Client: The target is cytidine deaminase from Bacteroidota.

Target sequence: MNKKTLEITLEEYYAVSELQEIEKSLVLSAKNAAVKAYAPYSKFKVGCAVLLDNGSIVTGNNQENMAYPSGLCAERVALFSAISLHPDKKIISLAVVSANKELNKNDVFSPCGACRQVMLEYEQKQKSPIIVLMQQADKKIIKFHSASMLLPFSFQISTLQKKE

Starting minibinder: GKKRREVRVVEFSSKDFGGIDRELERLASKSPYFRRLYEQFLRLGNPSVIERLNYLYNLLIDYAIKYGAKSLKFKVEQDGDRYRVILELEFN

Folding the sequences together gives this model.
Amino acid sequence: MNKKTLEITLEEYYAVSELQEIEKSLVLSAKNAAVKAYAPYSKFKVGCAVLLDNGSIVTGNNQENMAYPSGLCAERVALFSAISLHPDKKIISLAVVSANKELNKNDVFSPCGACRQVMLEYEQKQKSPIIVLMQQADKKIIKFHSASMLLPFSFQISTLQKKE
Amino acid sequence: GKKRREVRVVEFSSKDFGGIDRELERLASKSPYFRRLYEQFLRLGNPSVIERLNYLYNLLIDYAIKYGAKSLKFKVEQDGDRYRVILELEFN
């Protein structure tokens, strides 16, 4: 018999003022990046800000394309850019925020599966947790202390082989 | 407020996904948001055990965020091709 137990405590903050100063800056940077997103098709603008262990903040926003596979989400723009520019630095944390006032309050705002997989790749490469902050429509911020809490049964070579 | 705990046990096998698929459907019925996520999941065709477990977990995280749960416990027990998943959400 094999057993795996996942236990997650949801850390919720009701305003950015409740965050540490660097986390507040990260959320604000993600918001500023979201405003500049290229989203003519969905009109849903998302920003992401990545904090590196050298203190740098690298941002990204979603870049849509009429040919859907050619588009890229905010998280992947920021993550790929951060590591491309700083290949030997570690990611401390990232924040994901929507700029849209009209985000449905009944919808949860969270990264898609592909973005979770990219976060996990870098977390495994660097061998230290990536903190993930996500601001919801009601301005509440959800904090996860590791990207692995967002994709516990990771997509790896062994998992891919089983799909065959 | 008063502490509230939701506990569910889901049993299935790699040859009969009925138990986990019923739980996914039950959660999908909670809102149009969860229904849309379930419809995207159905487009995978024949999802693996691991794909179902990740999808159930992700749905429960989103459910916890939406309904204000404090914690989620997600325990998977496997014996051969049989699975038992114990889900616990704690509120307040």

Consultant: Every structure here is a computed model, and every outcome a prediction rather than a measurement.

Client: What does I50L+D62I do to the binder?

Consultant: It makes a poorer predicted binder, so the starting design stays. In helix 3, Leu50 reaches more of the target than isoleucine does, including Phe153, Ile157 and Leu160. Ile62 still touches target Val108 but loses the aspartate's hydrogen bond to Ser110. That loss may outweigh the added packing, though the edits aren't separated.

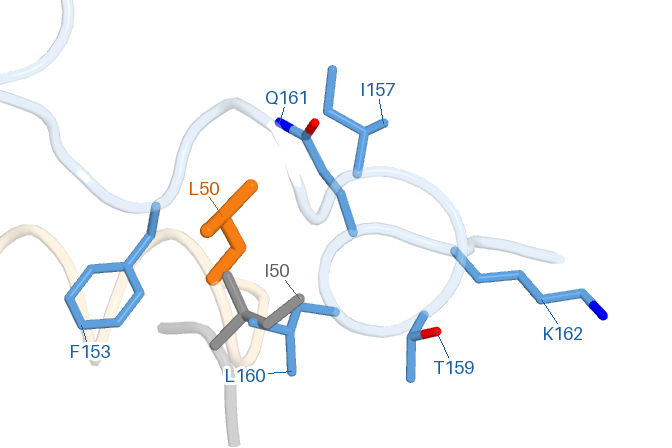
I50L near target Phe153, Ile157 and Leu160, with the old side chain gray, the new one orange and target residues blue. Only one of the repeated predictions is pictured each time, with dashes for its possible hydrogen bonds; the text follows the consensus of the predictions, so the two can differ.

Client: And I65R+F74D?

Consultant: That is predicted to diminish binding greatly, and is dropped. Binder Ile65 normally rests against target Val108, Gln136 and Ile142, and Phe74 in strand 2 against target Leu6 and Phe153. The variant can't be placed reliably, plausibly because charges suit these largely nonpolar patches poorly.

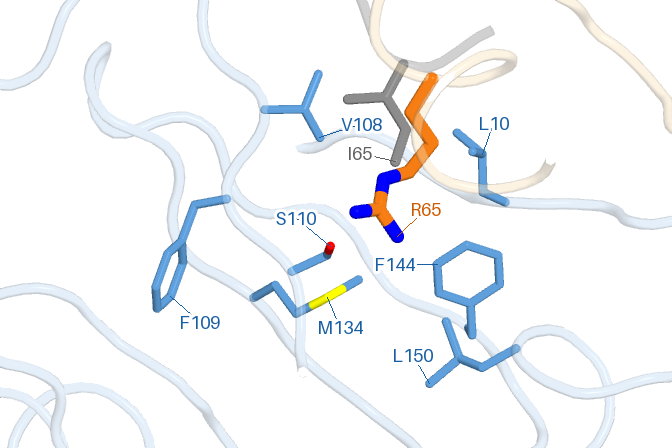
I65R with target Val108, Met134 and Phe144.

Client: What about N54I+A69T+E77Y?

Consultant: It is a poorer predicted binder and isn't kept. Binder Ile54 touches target Ile157 but gives up asparagine's hydrogen bond to the Phe153 backbone, a possible cause. The binder's loop residue 69 stays marginal, while Tyr77 leans on target Lys3.

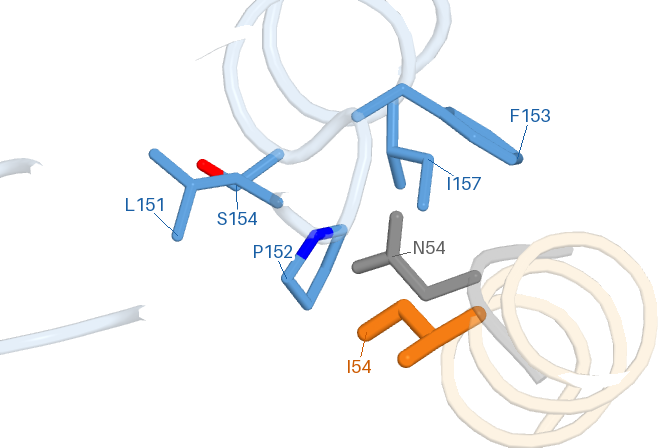
N54I beside target Phe153 and Ile157.

Client: How does K75T fare?

Consultant: It is predicted to boost binding, and becomes the best design so far. Lys75 in binder strand 2 puts a positive charge near target Lys3. Threonine presumably relieves that repulsion, while packing against Lys3 and hydrogen-bonding to target Thr5.

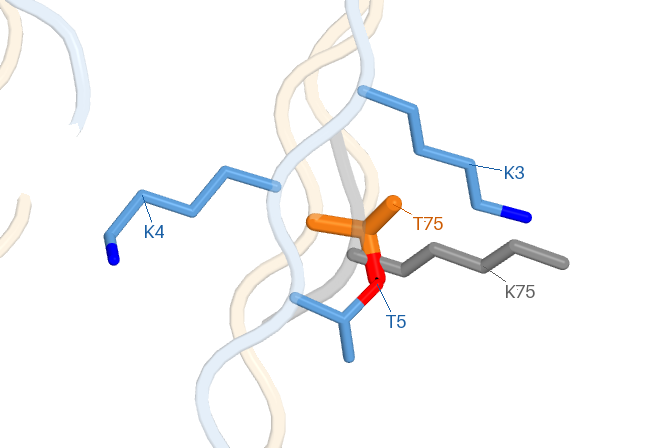
K75T opposite target Lys3, Lys4 and Thr5.

Client: What happens with N54G+I65P+A69G?

Consultant: The result is a far poorer predicted binder, and is discarded. No dependable complex emerges. Gly54 removes the side chain bonded to target Phe153, and Pro65 replaces the one against target Val108 and Ile142. Both could also destabilize helix 3, while Gly69 may loosen the loop.

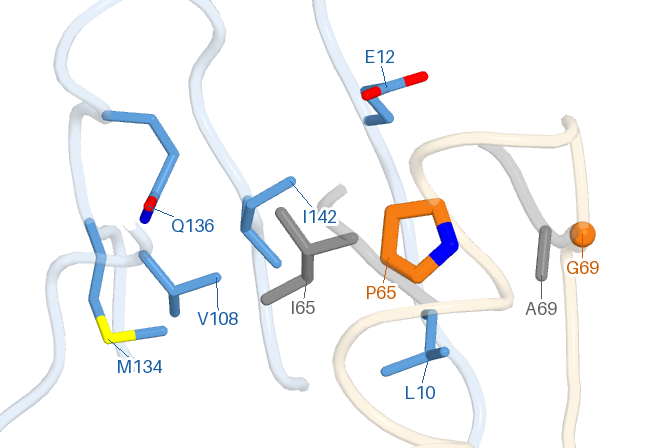
I65P+A69G with target Leu10, Val108 and Ile142.

Client: And Y33R+K66R?

Consultant: Predicted binding is about the same, so neither is kept. In binder helix 2, Arg33 trades tyrosine's packing against target Val108 for a hydrogen bond to its backbone. Binder Arg66 touches Val108 just as lysine does.

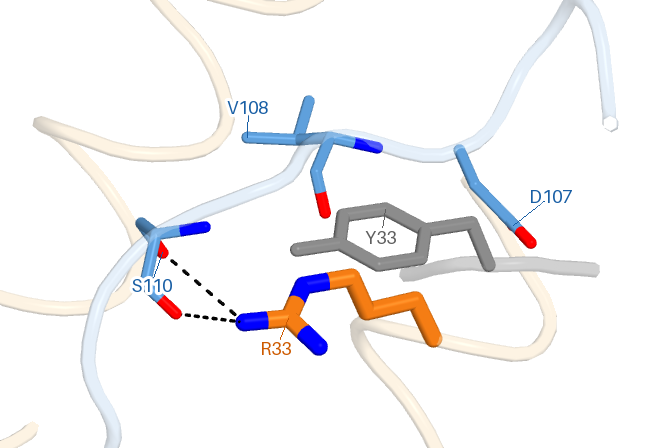
Y33R near target Asp107, Val108 and Ser110.

Client: What does V49S+K70L do?

Consultant: This step leaves predicted binding essentially level and isn't adopted. Binder position 49 has no lasting target contact either way. Position 70 bonds to target Leu10 backbone to backbone, which leucine can do too.

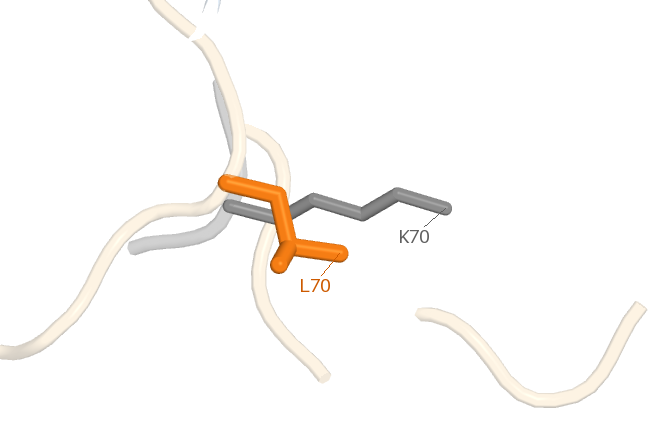
K70L, with no target residue near enough to draw.

Client: What about N46Q?

Consultant: It is neither a better nor a poorer predicted binder, so Asn46 stays. Neither amide in this binder loop engages the target consistently.

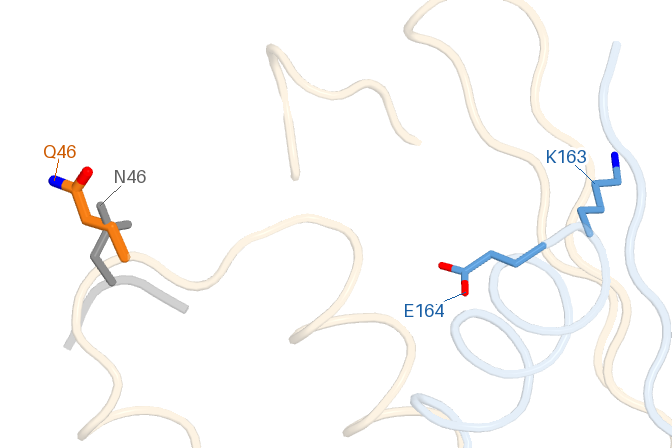
N46Q with target Lys163 and Glu164.

Client: And A69L?

Consultant: Predicted binding hardly moves, and Ala69 remains. Even with the larger side chain, this binder loop position only grazes target Leu10 and Glu12.

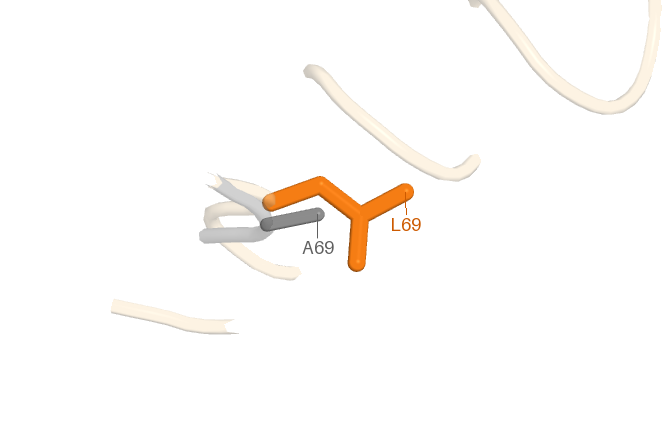
A69L, with no target residue within drawing range.

Client: How does S71L+T75Y fare?

Consultant: The pair is predicted to diminish binding and is set aside. Binder position 71 only brushes target Ile8 and Thr9 either way. Tyr75 lies against target Thr5 and hydrogen-bonds to Glu7, but loses threonine's Thr5 bond and Lys3 packing. The compact, strand-favoring threonine may simply fit better.

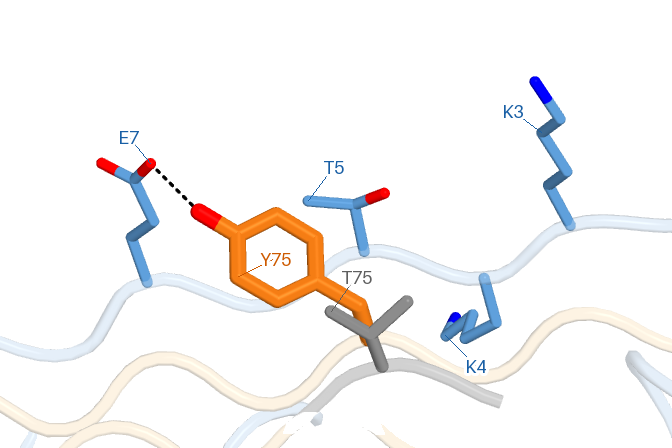
T75Y facing target Lys3, Thr5 and Glu7.

Client: What about Y33H+L37Q+N58I?

Consultant: That is a far better predicted binder, and now the best design so far. Where binder Tyr33 only packs against target Val108, His33 contacts the loop from Asp107 to Ser110, hydrogen-bonding to Asp107, Ser110 and the Val108 backbone. Also in helix 2, Gln37 replaces an unengaged leucine and bonds to target Ser110 and the Pro111 backbone. In helix 3, Ile58 gives up a hydrogen bond to target Arg116 but packs against both it and Leu151.

Binder Ser31, Phe34 and Gln40 gain contacts too, although Tyr57 and Asp62 lose some packing. Matching the target loop's polar groups probably helps, but no single edit can take the credit.

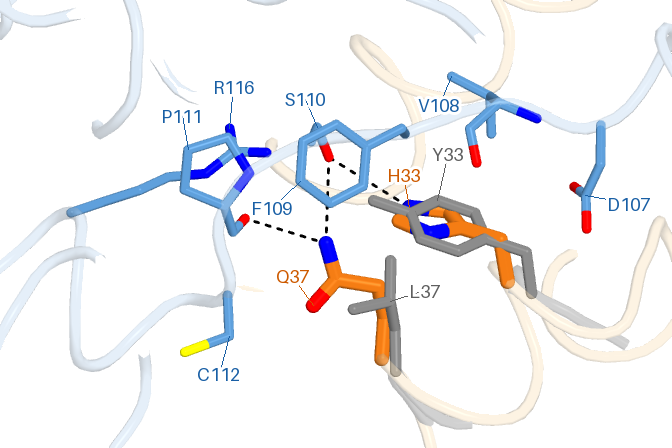
Y33H+L37Q along target Asp107 to Cys112, with the old binder overlaid on the new pose.

Client: And F34M+I61L?

Consultant: This step is predicted to boost binding, so both edits carry forward. Binder Met34 keeps phenylalanine's contact with target Val108, and Leu61 keeps isoleucine's with target Phe144 and Leu150. Nearby, binder Asp62 regains Val108 packing, and His33 switches a hydrogen bond from the Val108 backbone to that of Ser110. A subtly better fit is possible, but the contacts don't clearly explain the gain.

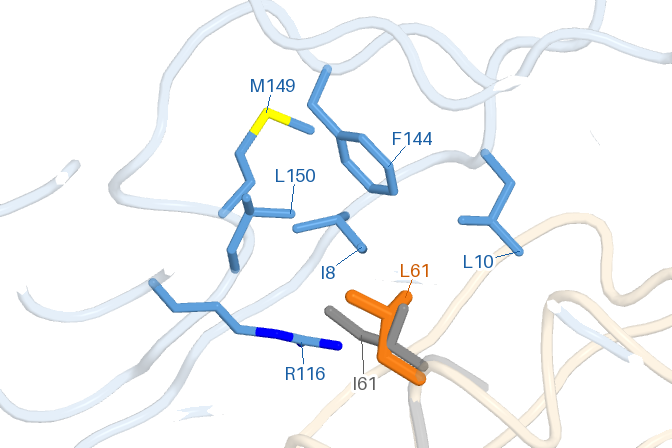
I61L beside target Phe144 and Leu150.

Client: What does R36A+E51Q do?

Consultant: It makes no appreciable difference to predicted binding and isn't retained. Binder Arg36 by now only skims target Phe44 and Asp107, so alanine probably has little to lose. Binder position 51 holds no stable contact with either side chain.

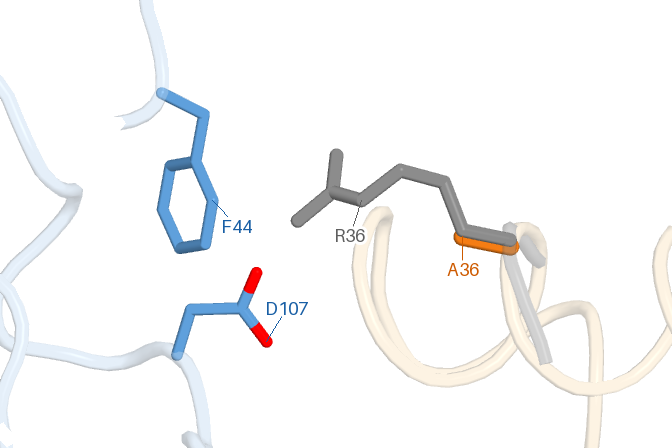
R36A near target Phe44 and Asp107.

Client: How about R36H+Y57I?

Consultant: It gives a poorer predicted binder and is dropped. Tyr57 in helix 3 spans target Leu6 and Met149 through Pro152, hydrogen-bonding to the Met149 backbone. Isoleucine keeps only Pro152. Binder His36 loses just marginal contacts, so the missing tyrosine is the likelier cause.

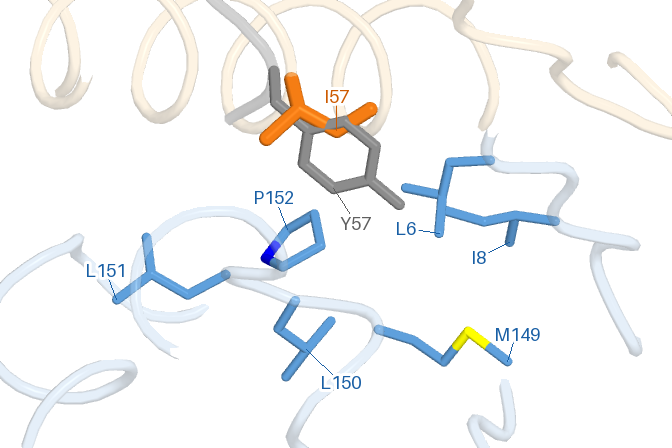
Y57I with target Leu6, Met149 and Pro152.

Client: And K70L alone?

Consultant: Predicted binding is practically unchanged, and Lys70 stays. The backbone bond to target Leu10 survives, again suggesting that this side chain matters little.

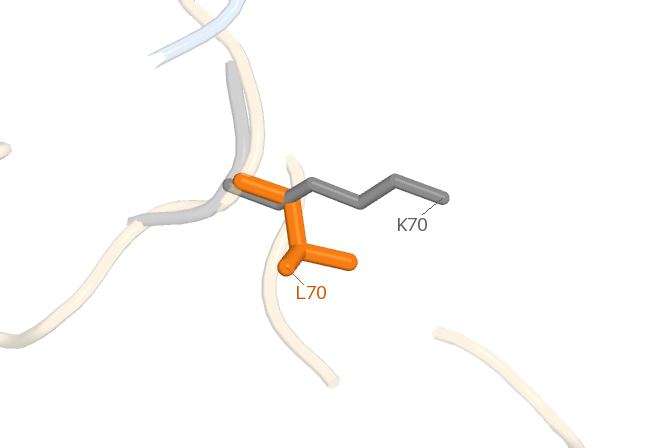
K70L, with no target residue close enough to show.

Client: What about R36K+Y57I+L61F?

Consultant: These are predicted to diminish binding sharply, and none is kept. Binder Lys36 stays peripheral, and Ile57 again lacks the bond to target Met149. Phe61 adds target Ile8 and Met149 to its contacts, yet binder Ile50 and Leu53 lose their hold on target Phe153. The bulkier ring may shift helix 3, compounding the loss of tyrosine.

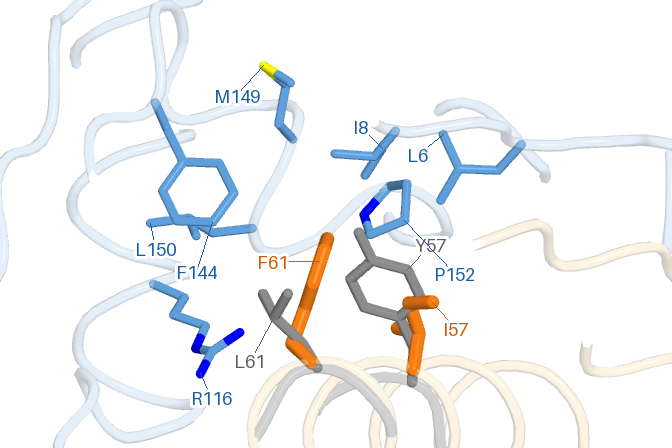
Y57I+L61F among target Leu6, Ile8, Phe144 and Met149.

Client: Which design comes out best overall?

Consultant: The one carrying Y33H+F34M+L37Q+N58I+I61L+K75T. It is a far better predicted binder than the start, with a confidently modelled interface.

Its sequence: GKKRREVRVVEFSSKDFGGIDRELERLASKSPHMRRQYEQFLRLGNPSVIERLNYLYILLLDYAIKYGAKSLKFTVEQDGDRYRVILELEFN

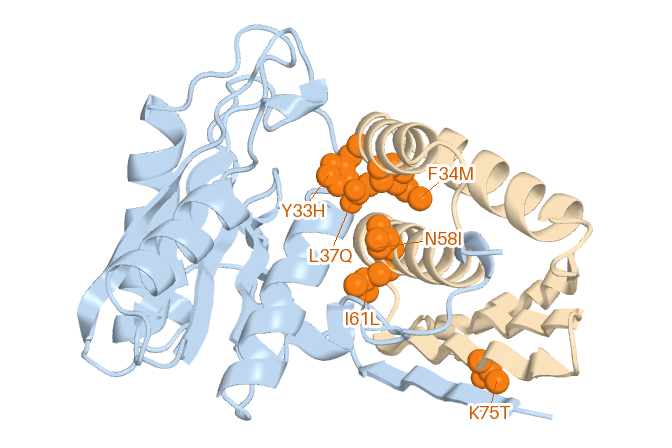
The final complex, with the target pale blue, the binder pale orange and side chains that differ from the start as orange spheres.

Client: So what does this target want from a binder?

Consultant: The predictions favor three features. One is a strand whose backbone, at binder positions 70, 72, 74, 76 and 78, pairs with the target from Leu10 back to Asn2, with a small, neutral threonine at 75 beside target Lys3.

Another is hydrogen bonding to the target loop around Ser110, supplied by binder His33, Gln37 and Asp62.

The third is nonpolar packing from binder Met34, Ile58, Leu61, Ile65 and Phe74, across target Val108, Ile142, Phe144 and Leu150 to Pro152. Binder Asn54 and Tyr57 add both packing and hydrogen bonds to the target backbone.

The predictions disfavor variants with charges at 65 and 74, glycine and proline in helix 3, or isoleucine at 54, 57 or 62. Aromatic rings at 61 and 75 also appear in poorer predicted binders, though all these warnings come from combined edits. The substitutions at binder positions 46, 49, 51 and 70 seem to matter little.